# Fitting a helical minibinder to a pyrophosphokinase

How does a helix, whose backbone hydrogen bonds are largely spoken for, hold on to a surface of strands, loops and helices? Its side chains must do the work, covering greasy patches while finding partners for the polar groups they bury. That was the problem posed by this site on the bacterial enzyme 2-amino-4-hydroxy-6-hydroxymethyldihydropteridine pyrophosphokinase. Every structure and outcome here was predicted computationally, and none was tested by experiment.

The target: MARCFIGLGSNLGDKLLNIKRALELLSKEDHVSLKGVSPLYCTSPVGPQDQDWFINCVCSIETSLEPLKLLKAILSVEEKMGRVRERPWGPRIIDLDVLFYDELVYSSPELSIPHPEAHKRAFVLIPLMDLVPDLFHPVLKRSVKELFNEMELGVQKIIYLGSLC

The starting minibinder, 90 residues long: MKKKDWREKYLKYVMNNFPNMSDEEKMEFIKLYLKQAISFQEDYKPKKVKKLRELLEKVEKKELTSEELVELLEEILEIVHNEDYEEEEQ

Co-folded model of the target and the binder:
């Protein structure tokens, strides 16, 4: 069983409902056990300011799936929630990202673990501080707490909303 | 534990950027935060939402100084992070 951390984000529709539904679907995936969910955060768009804000969180799971099969399970959740097939660039109601898979370092055209941007994103590190501040980044050789403390503060605003339970 | 944890982590990130914003940006951020927090909580935390709505009315009716906006953000953060708010207002 591997311990994994999954980033969740939504910036379209009923964002809170989208996060709840994605967590429910993920918990129903074979060989996946949902173990924890961080508080939710509302986060400002990076870049163009005419985008809507996101709701972001991180969850922890345990899984017997190998990395590429885990990716397939996650993509299946996104597909079940996505309905806009007529527009290739249409809005996405949910994004799921594999952030960590134990201390594995893995790289393929489809998947990089740890997520190559995880240490640069406040909307990833802040929820990870809630769940596992001592989580070790196997490439950077730093804990999540150390990465957060060393992070350069950007212009993104990140607002605590609360916990789902 | 909860107040200490969110103050160390969250205030480091949010409050380090907030004082350097223009007064207009601070006001817009405060209004947005209040609206988002109210929307997130309104079906679950009626006492918290009532307080947040009172703060939103205050901000919408009165121009606040930069220092007053920083103090207000701290108050909002304490309210939003207080998971026992509904019980304390019994």
């Amino acid at each position: 069983m591997a311990r994994c951390f999954i980033g969740l984000g939504s910036n379209l529709g009923d964002k809170l409902l989208n996060i709840k539904r994605a967590l429910e679907l993920l918990s129903k995936e074979d060989h996946v056990s949902l173990k924890g969910v961080s508080p939710l955060y509302c986060t400002s768009p990076v870049g163009p300011q005419d985008q809507d804000w996101f709701i972001n969180c991180v969850c922890s799971i345990e899984t017997s799936l190998e990395p590429l099969k885990l990716l397939k399970a996650i993509l299946s959740v996104e597909e079940k929630m996505g309905r806009v097939r007529e527009r290739p660039w249409g809005p996405r109601i949910i994004d799921l990202d594999v952030l960590f898979y134990d201390e594995l370092v893995y790289s393929s055209p489809e998947l990089s673990i740890p997520h190559p941007e995880a240490h640069k994103r406040a909307f990833v590190l802040i929820p990870l501080m809630d769940l596992v501040p001592d989580l070790f980044h196997p490439v950077l050789k730093r804990s999540v707490k150390e990465l957060f403390n060393e992070m350069e503060l950007g212009v993104q605003k990140i607002i605590y909303l609360g916990s789902l339970c | 534990m909860k107040k200490k944890d969110w103050r160390e982590k969250y205030l480091k990130y949010v409050m380090n950027n907030f004082p350097n914003m223009s007064d207009e940006e601070k006001m817009e951020f405060i209004k947005l935060y209040l609206k988002q927090a109210i929307s997130f909580q309104e079906d679950y935390k009626p006492k918290k939402v009532k307080k947040l709505r009172e703060l939103l009315e205050k901000v919408e009716k009165k121009e606040l100084t930069s220092e007053e906006l920083v103090e207000l953000l701290e108050e909002i953060l304490e309210i939003v992070h207080n998971e026992d708010y509904e019980e304390e207002e019994q």

The binder's first, second and fourth helices faced a site that included the target's strand from Ile158 to Gly162. A script chose the changes, all in the binder, and each design was compared with the current lead, the best design up to that point.

## Around the target's strand

The first design carried Y44F, at a second-helix tyrosine with no steady hold on the target. Predicted affinity was essentially unchanged. Phenylalanine found no lasting partner either, so the hydroxyl seemed to matter little, and the starting design remained the lead.

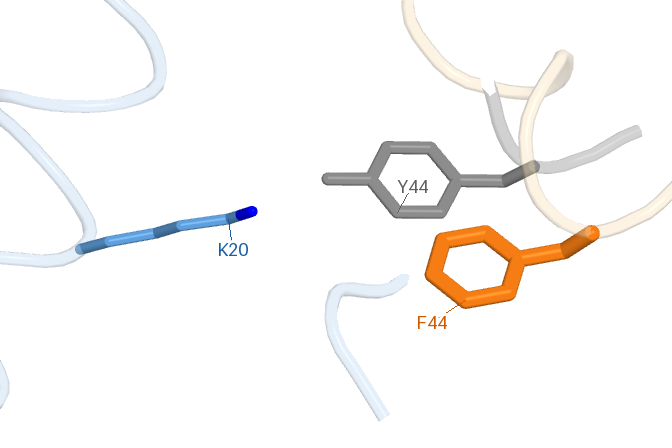
Y44F near target Lys20, with the old side chain in gray, the new one in orange and target residues in blue. Throughout, dashed lines are the polar contacts of just the one model drawn; some don't hold up in repeat predictions, and the text doesn't count them.

Next came N17Q/Y33W/Y44L. Asn17, in the first helix, had hydrogen-bonded to the backbone of target Gly154; Tyr33, in the second, had rested on target Ile159; and Tyr44 had no regular contact. The modelled interface improved, and this became the current lead. The longer Gln17 reached the backbones of both Gly154 and Gln156, while Trp33 kept Ile159 and added a hydrogen bond to the backbone of target Tyr160. Leu44 stayed unengaged. Satisfying more of the target's backbone plausibly helped, though no single change could be credited.

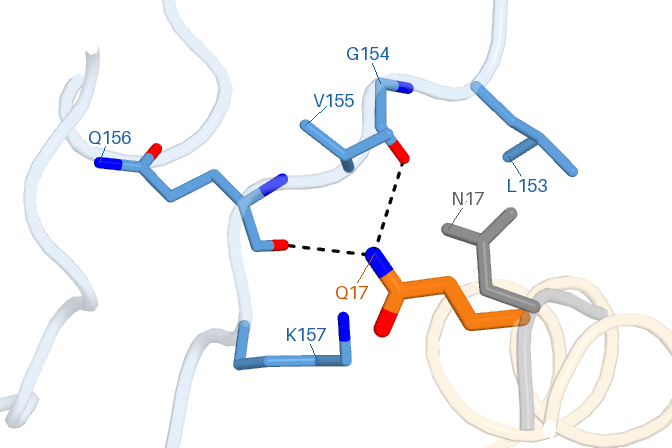
N17Q beside the target's Leu153 to Lys157.

## Positions 13 and 40 and their surroundings

M1L/Y13L/F40E touched three regions. Met1, at the binder's tip, had met target Pro133. Tyr13, in the first helix, had nestled among the target's Ala122, Ile126, Phe148, Met151, Leu153 and Ile158, hydrogen-bonding to the Gln156 backbone. Phe40, in the second, had covered the target's Leu16, Leu40, Leu161, Gly162 and Leu164. The modelled interface deteriorated severely, leaving no reliable placement for the binder. A charge among leucines is costly, and leucine cannot make tyrosine's hydrogen bond, so either could have contributed.

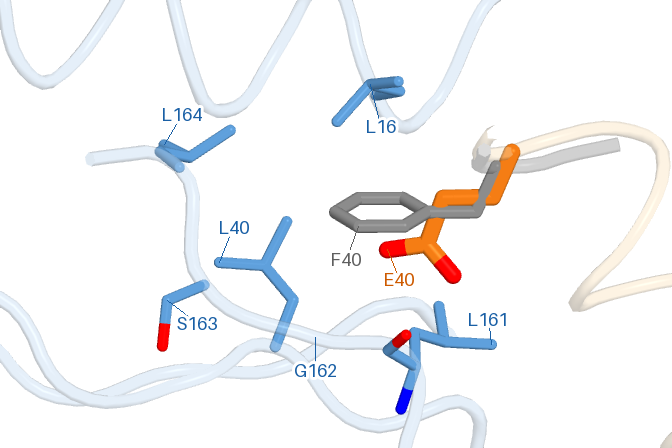
F40E laid onto the earlier pose, among target Leu16, Leu40, Leu161 and Leu164.

Y13H/F40Y kept rings at those same two hydrophobic patches. Predicted affinity decreased sharply, and again the binder's position was uncertain. Both replacements were more polar, which may have suited these surroundings poorly.

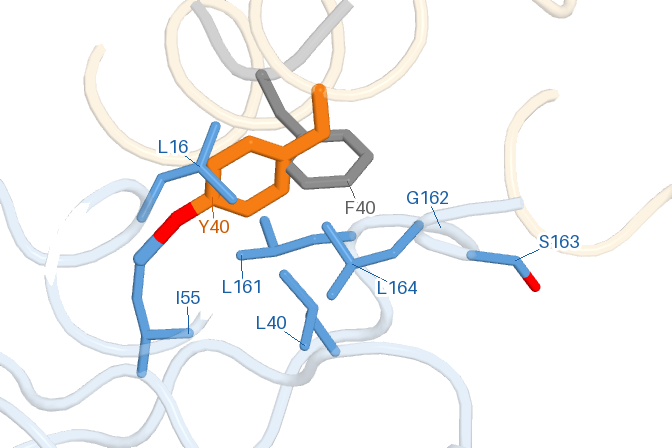
F40Y with target Leu16, Leu40, Ile55 and Leu161 to Leu164.

In N16M/Q17L/F40H, the residues replaced were Asn16, which lay against target Leu153, Gln17 with its backbone hydrogen bonds, and Phe40 on the leucine patch. The modelled interface deteriorated so far that no dependable arrangement emerged. Leucine could not replace glutamine's bonds, and histidine offered the patch a smaller, more polar ring, but their effects could not be separated.

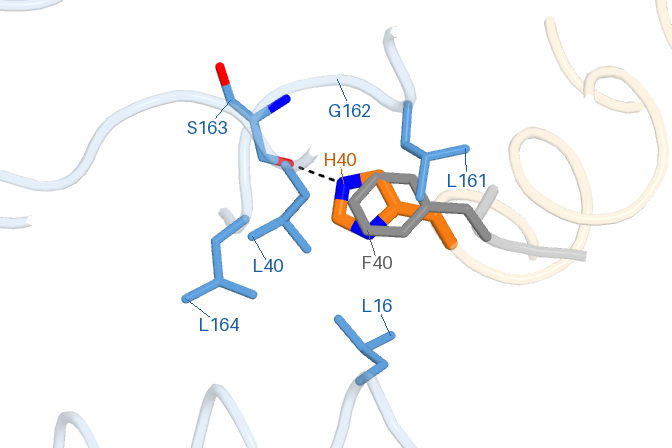
F40H facing target Leu16, Leu40, Leu161 and Leu164.

K9W/F40M paired another replacement for Phe40 with one for Lys9, which had stretched from the first helix across target Met129, Lys145 and Phe148. Predicted affinity decreased. Met40 retained the leucine contacts and added target Ser163, while Trp9 met target Ile126 and Phe148. Nearby, binder Trp6 lost target Met129, and binder Tyr10 lost Ile126 and Ile158. The large indole may have crowded its neighbours, although methionine's flexibility could also have carried a cost.

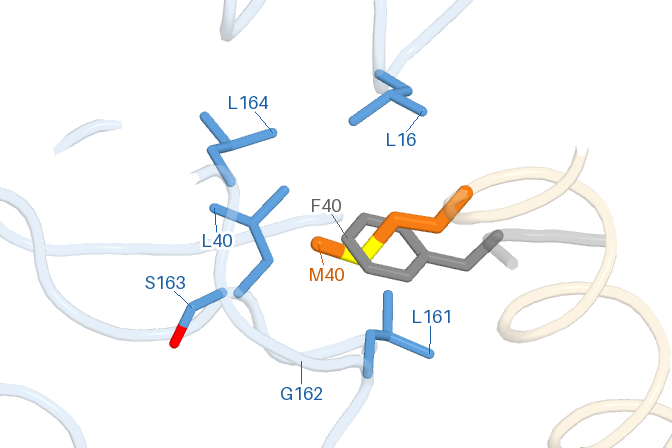
F40M against target Leu16, Leu40 and Leu161 to Leu164.

## Along the second helix and out to the first

The design M1I/M21F/L32P altered Met1 on target Pro133, the loop residue Met21 on target Lys157, and Leu32 on target Trp53 and Ile159. A steep decrease in predicted affinity followed, with no trustworthy model of the complex. Proline was the natural suspect, since it lacks the backbone NH that the second helix would need, but it was not tested alone.

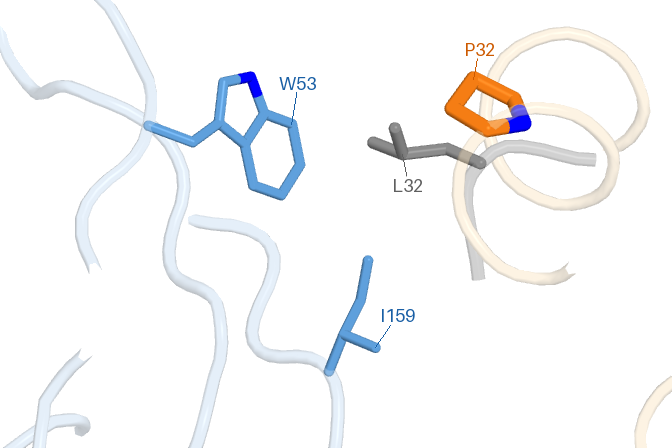
L32P superimposed on the earlier pose, beside target Trp53 and Ile159.

Q36V/F40Y changed Gln36, which had touched target Cys42, and Phe40 on the leucine patch a turn away. The modelled interface deteriorated. Val36 met target Leu161 instead. Tyr40 hydrogen-bonded to the backbones of target Ser163 and Leu164 but gave up Leu40, Leu161 and Gly162, perhaps a poor trade. Since the binder still docked, tyrosine here had probably not been the sole cause of the collapse with Y13H/F40Y.

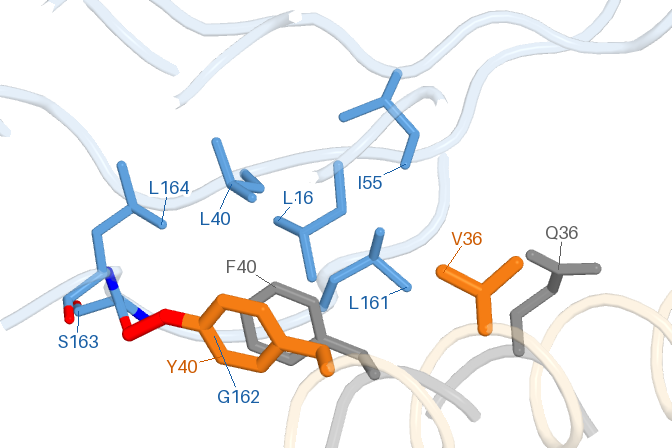
F40Y and Q36V with target Leu16, Leu40, Ile55 and Leu161 to Leu164.

W6S/V80A shrank two side chains. Trp6, in the first helix, had spread over the target's Tyr41, Ile126, Met129 and Asp130, hydrogen-bonding to that aspartate; Val80, in the fourth, had leaned on target Tyr160. Predicted affinity held about level, and the lead stayed as it was. Ser6 preserved the hydrogen bond and Ala80 still reached Tyr160, suggesting that the indole's bulk was dispensable.

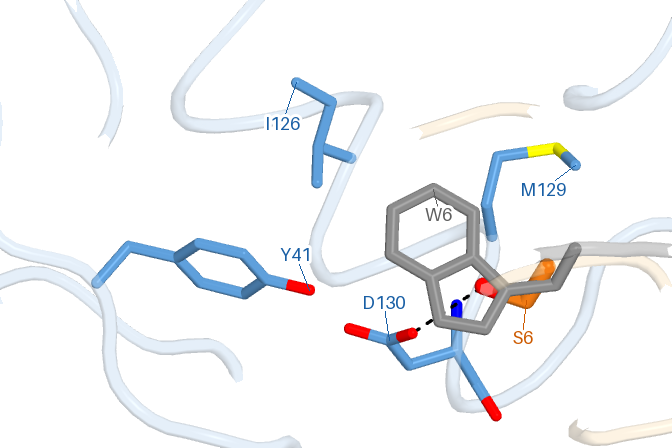
W6S near target Tyr41, Ile126, Met129 and Asp130.

With M21W/L32I/Q36W, the contacts in play were Met21 on target Lys157, Leu32 on target Trp53 and Ile159, and Gln36 on target Cys42. Predicted affinity decreased. Trp21 kept Lys157, Ile32 kept only Trp53, and Trp36 reached the target's Lys15, Ile55 and Leu161. The whole binder shifted: its Arg7 gained a salt bridge to target Asp130, but its Tyr10 lost both packing and a hydrogen bond at target Tyr160. The added bulk may have levered it out of register.

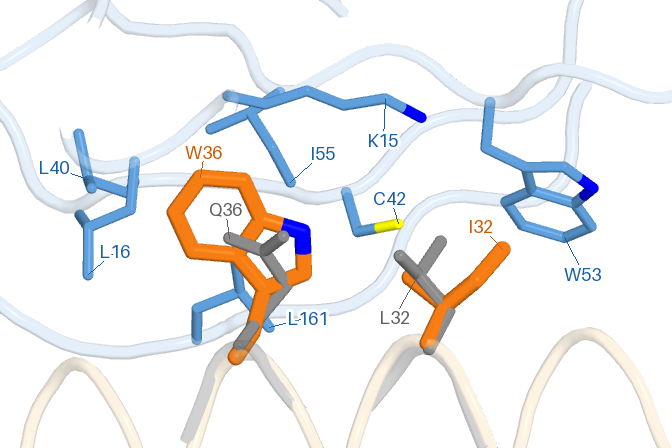
Q36W and L32I with target Lys15, Cys42, Trp53, Ile55 and Leu161, the old binder laid onto the new pose.

## The first helix and its neighbours

D5E/W6S changed Asp5, which had no steady partner, and Trp6, with its broad packing and hydrogen bond to target Asp130. The modelled interface improved greatly, making this the current lead. Ser6 kept that bond, and Glu5 just brushed target Lys145. Binder Tyr10 exchanged target Ile126 for Ile159, and binder Leu77 gained target Tyr160. Because W6S/V80A had been neutral, the difference lay in adding Glu5, keeping Val80, or both. Glutamate's longer reach toward a positive charge may have helped, but so faint a contact hardly explained the size of the gain.

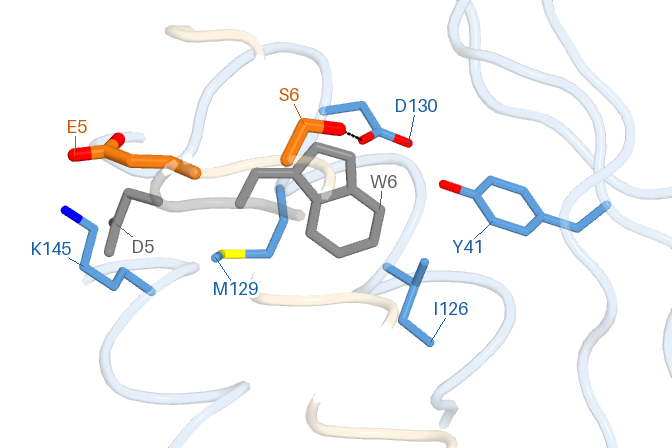
W6S and D5E with target Tyr41, Ile126, Met129, Asp130 and Lys145.

K9L came alone, replacing a lysine that now lay on target Met129 and Phe148. Predicted affinity increased, and the change was carried forward. Leu9 held both partners and added target Lys145, while binder Glu5 settled against that lysine and binder Tyr10 regained target Ile126. A compact, helix-friendly hydrocarbon probably suited this greasy patch, and it removed a positive charge near Lys145.

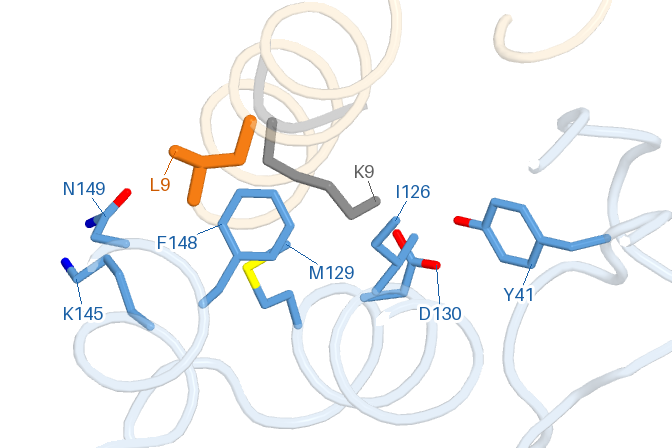
K9L among target Ile126, Met129, Lys145 and Phe148.

Y10W/F40S involved Phe40 on the leucine patch and Tyr10, which had packed against the target's Tyr41, Ile126 and Ile158 to Tyr160 while hydrogen-bonding to the backbones of Ile158 and Tyr160. The modelled interface deteriorated drastically, and the binder could not be placed with confidence. Tryptophan was unlikely to reproduce the hydroxyl's geometry, and serine would have left the leucines uncovered; either might have sufficed.

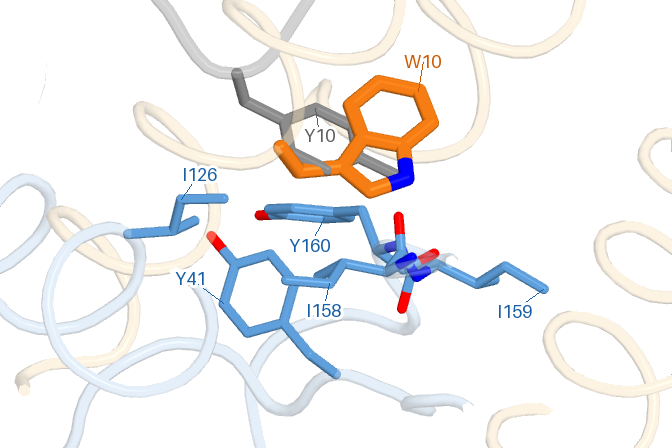
Y10W overlaid on the earlier pose, with target Tyr41, Ile126 and Ile158 to Tyr160.

In L9F/V80N, Leu9 had been touching target Met129, Lys145 and Phe148, and Val80 target Tyr160. Predicted affinity decreased markedly. Phe9 traded Lys145 for target Ile126, and binder Glu5 lost Lys145 too. Asn80 stayed on Tyr160 and added a hydrogen bond to its backbone. As with Trp9, a ring may have fitted awkwardly, though the polar asparagine could equally have been responsible.

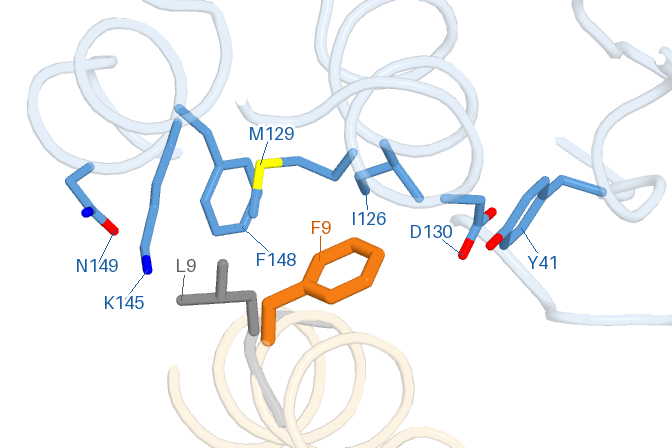
L9F beside target Ile126, Met129, Lys145 and Phe148.

Y13N/H81E replaced Tyr13, seated among target Ala122, Ile126, Phe148 and Ile158 and bonded to the Gln156 backbone, along with the fourth helix's His81, on target Tyr160. There was a large decrease in predicted affinity. Glu81 still touched Tyr160, but Asn13 reached only Phe148 and Leu153, without the hydrogen bond, and binder Gln17 lost its bond to target Gly154. An underfilled pocket seemed likely, although the new charge may have contributed.

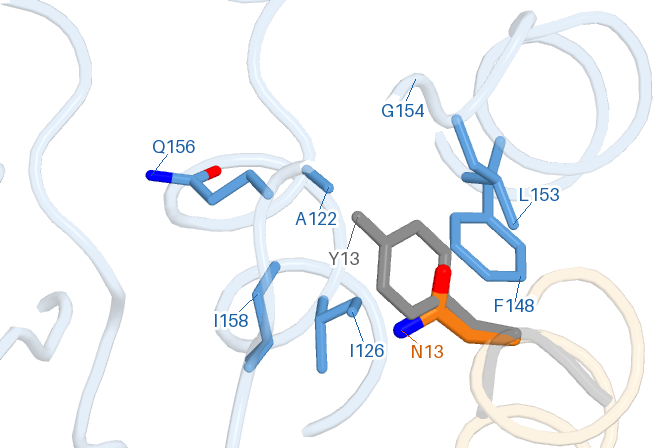
Y13N with target Ala122, Ile126, Phe148, Leu153, Gln156 and Ile158.

## The second and fourth helices

A37I enlarged a second-helix alanine that had only grazed target Leu161. The modelled interface deteriorated dramatically. Ile37 made just glancing contact with target Tyr160 and Leu161, and binder Met21 lost target Lys157. Those contacts did not explain so large an effect, though a branched side chain may have kept the helix from sitting close.

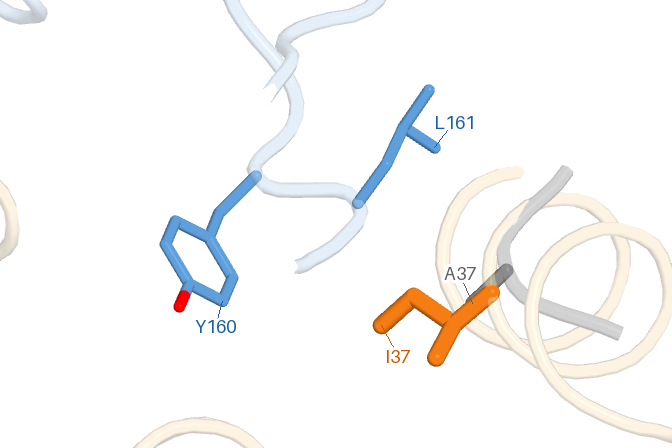
A37I next to target Tyr160 and Leu161.

K2V/L32K changed Lys2, at the start of the first helix against target Pro133, and Leu32, on target Trp53 and Ile159. Predicted affinity increased, and this design took over as the current lead. Both new residues kept those partners; binder Ser6 added packing on target Asp130, and binder Tyr13 regained target Leu153. Valine may have suited the nonpolar proline, and lysine can lay its chain along an indole with its charge exposed, but neither was tested separately.

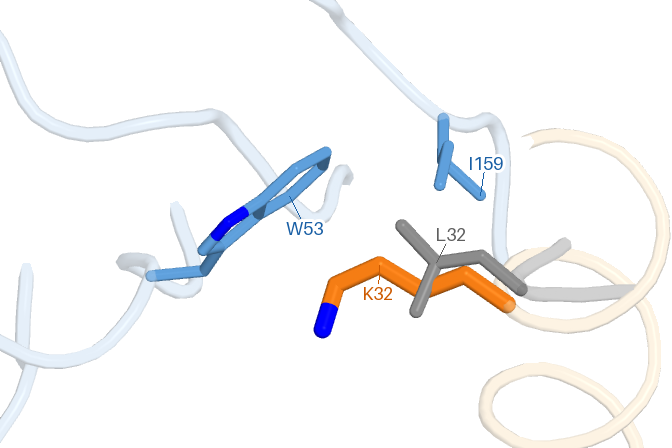
L32K against target Trp53 and Ile159.

H81Y put a larger ring where histidine had rested on target Tyr160. The modelled interface deteriorated. Tyr81 kept that contact, but binder Leu77 lost it, and binder Tyr13 and Phe40 lost target Leu153 and Ser163, respectively. The extra size may have nudged the binder outward.

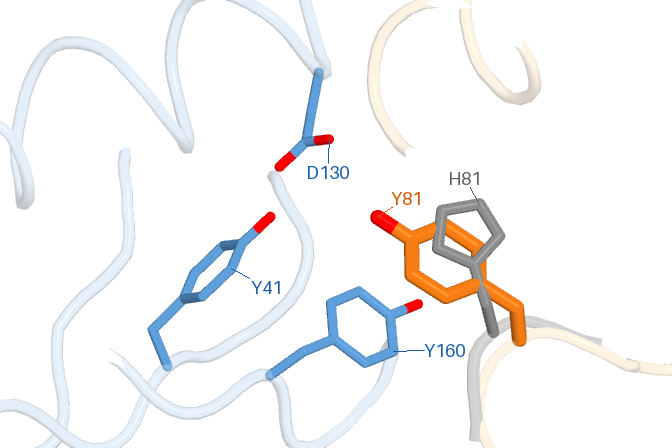
H81Y near target Tyr41, Asp130 and Tyr160.

## What the site asked for

The best design was the one that added K2V/L32K. It carried K2V/D5E/W6S/K9L/N17Q/L32K/Y33W/Y44L in all, and its confidently modelled interface had improved greatly over the start.

Its sequence: MVKKESRELYLKYVMNQFPNMSDEEKMEFIKKWLKQAISFQEDLKPKKVKKLRELLEKVEKKELTSEELVELLEEILEIVHNEDYEEEEQ

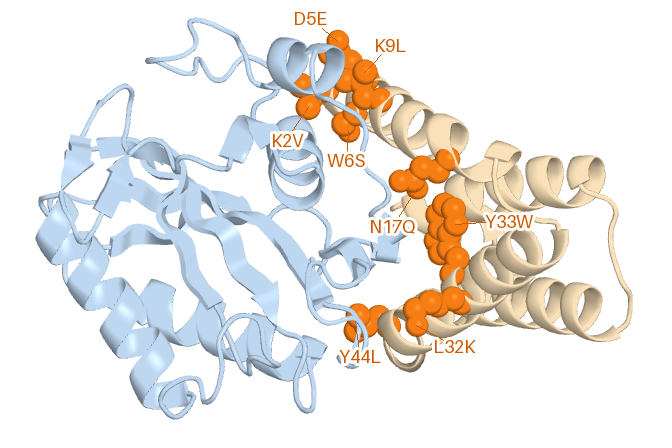
The final complex, with the target in pale blue, the binder in pale orange and the changed side chains as orange spheres.

The predictions favored keeping three aromatic binder residues: Tyr10 against the target's strand, Tyr13 in the pocket by target Phe148, and Phe40 over the leucine patch. Every design that replaced one lost ground, though always with other changes present. They also favored side chains that hydrogen-bonded to the target's backbone, as both tyrosines, Gln17, Trp33 and Gln41 did.

Along the first helix, the preferred combination was nonpolar Val2 on target Pro133, Glu5 in a salt bridge with target Lys145, small polar Ser6 at target Asp130, and Leu9 on target Met129 and Phe148. Lys32 suited target Trp53, while binder Leu77, Val80 and His81 gathered around target Tyr160.

The clearest things to avoid, in these predictions, were isoleucine for binder Ala37 and tyrosine for binder His81. More tentatively, they argued against rings at position 9, bulk at 36, polar residues at 40 and proline within the second helix.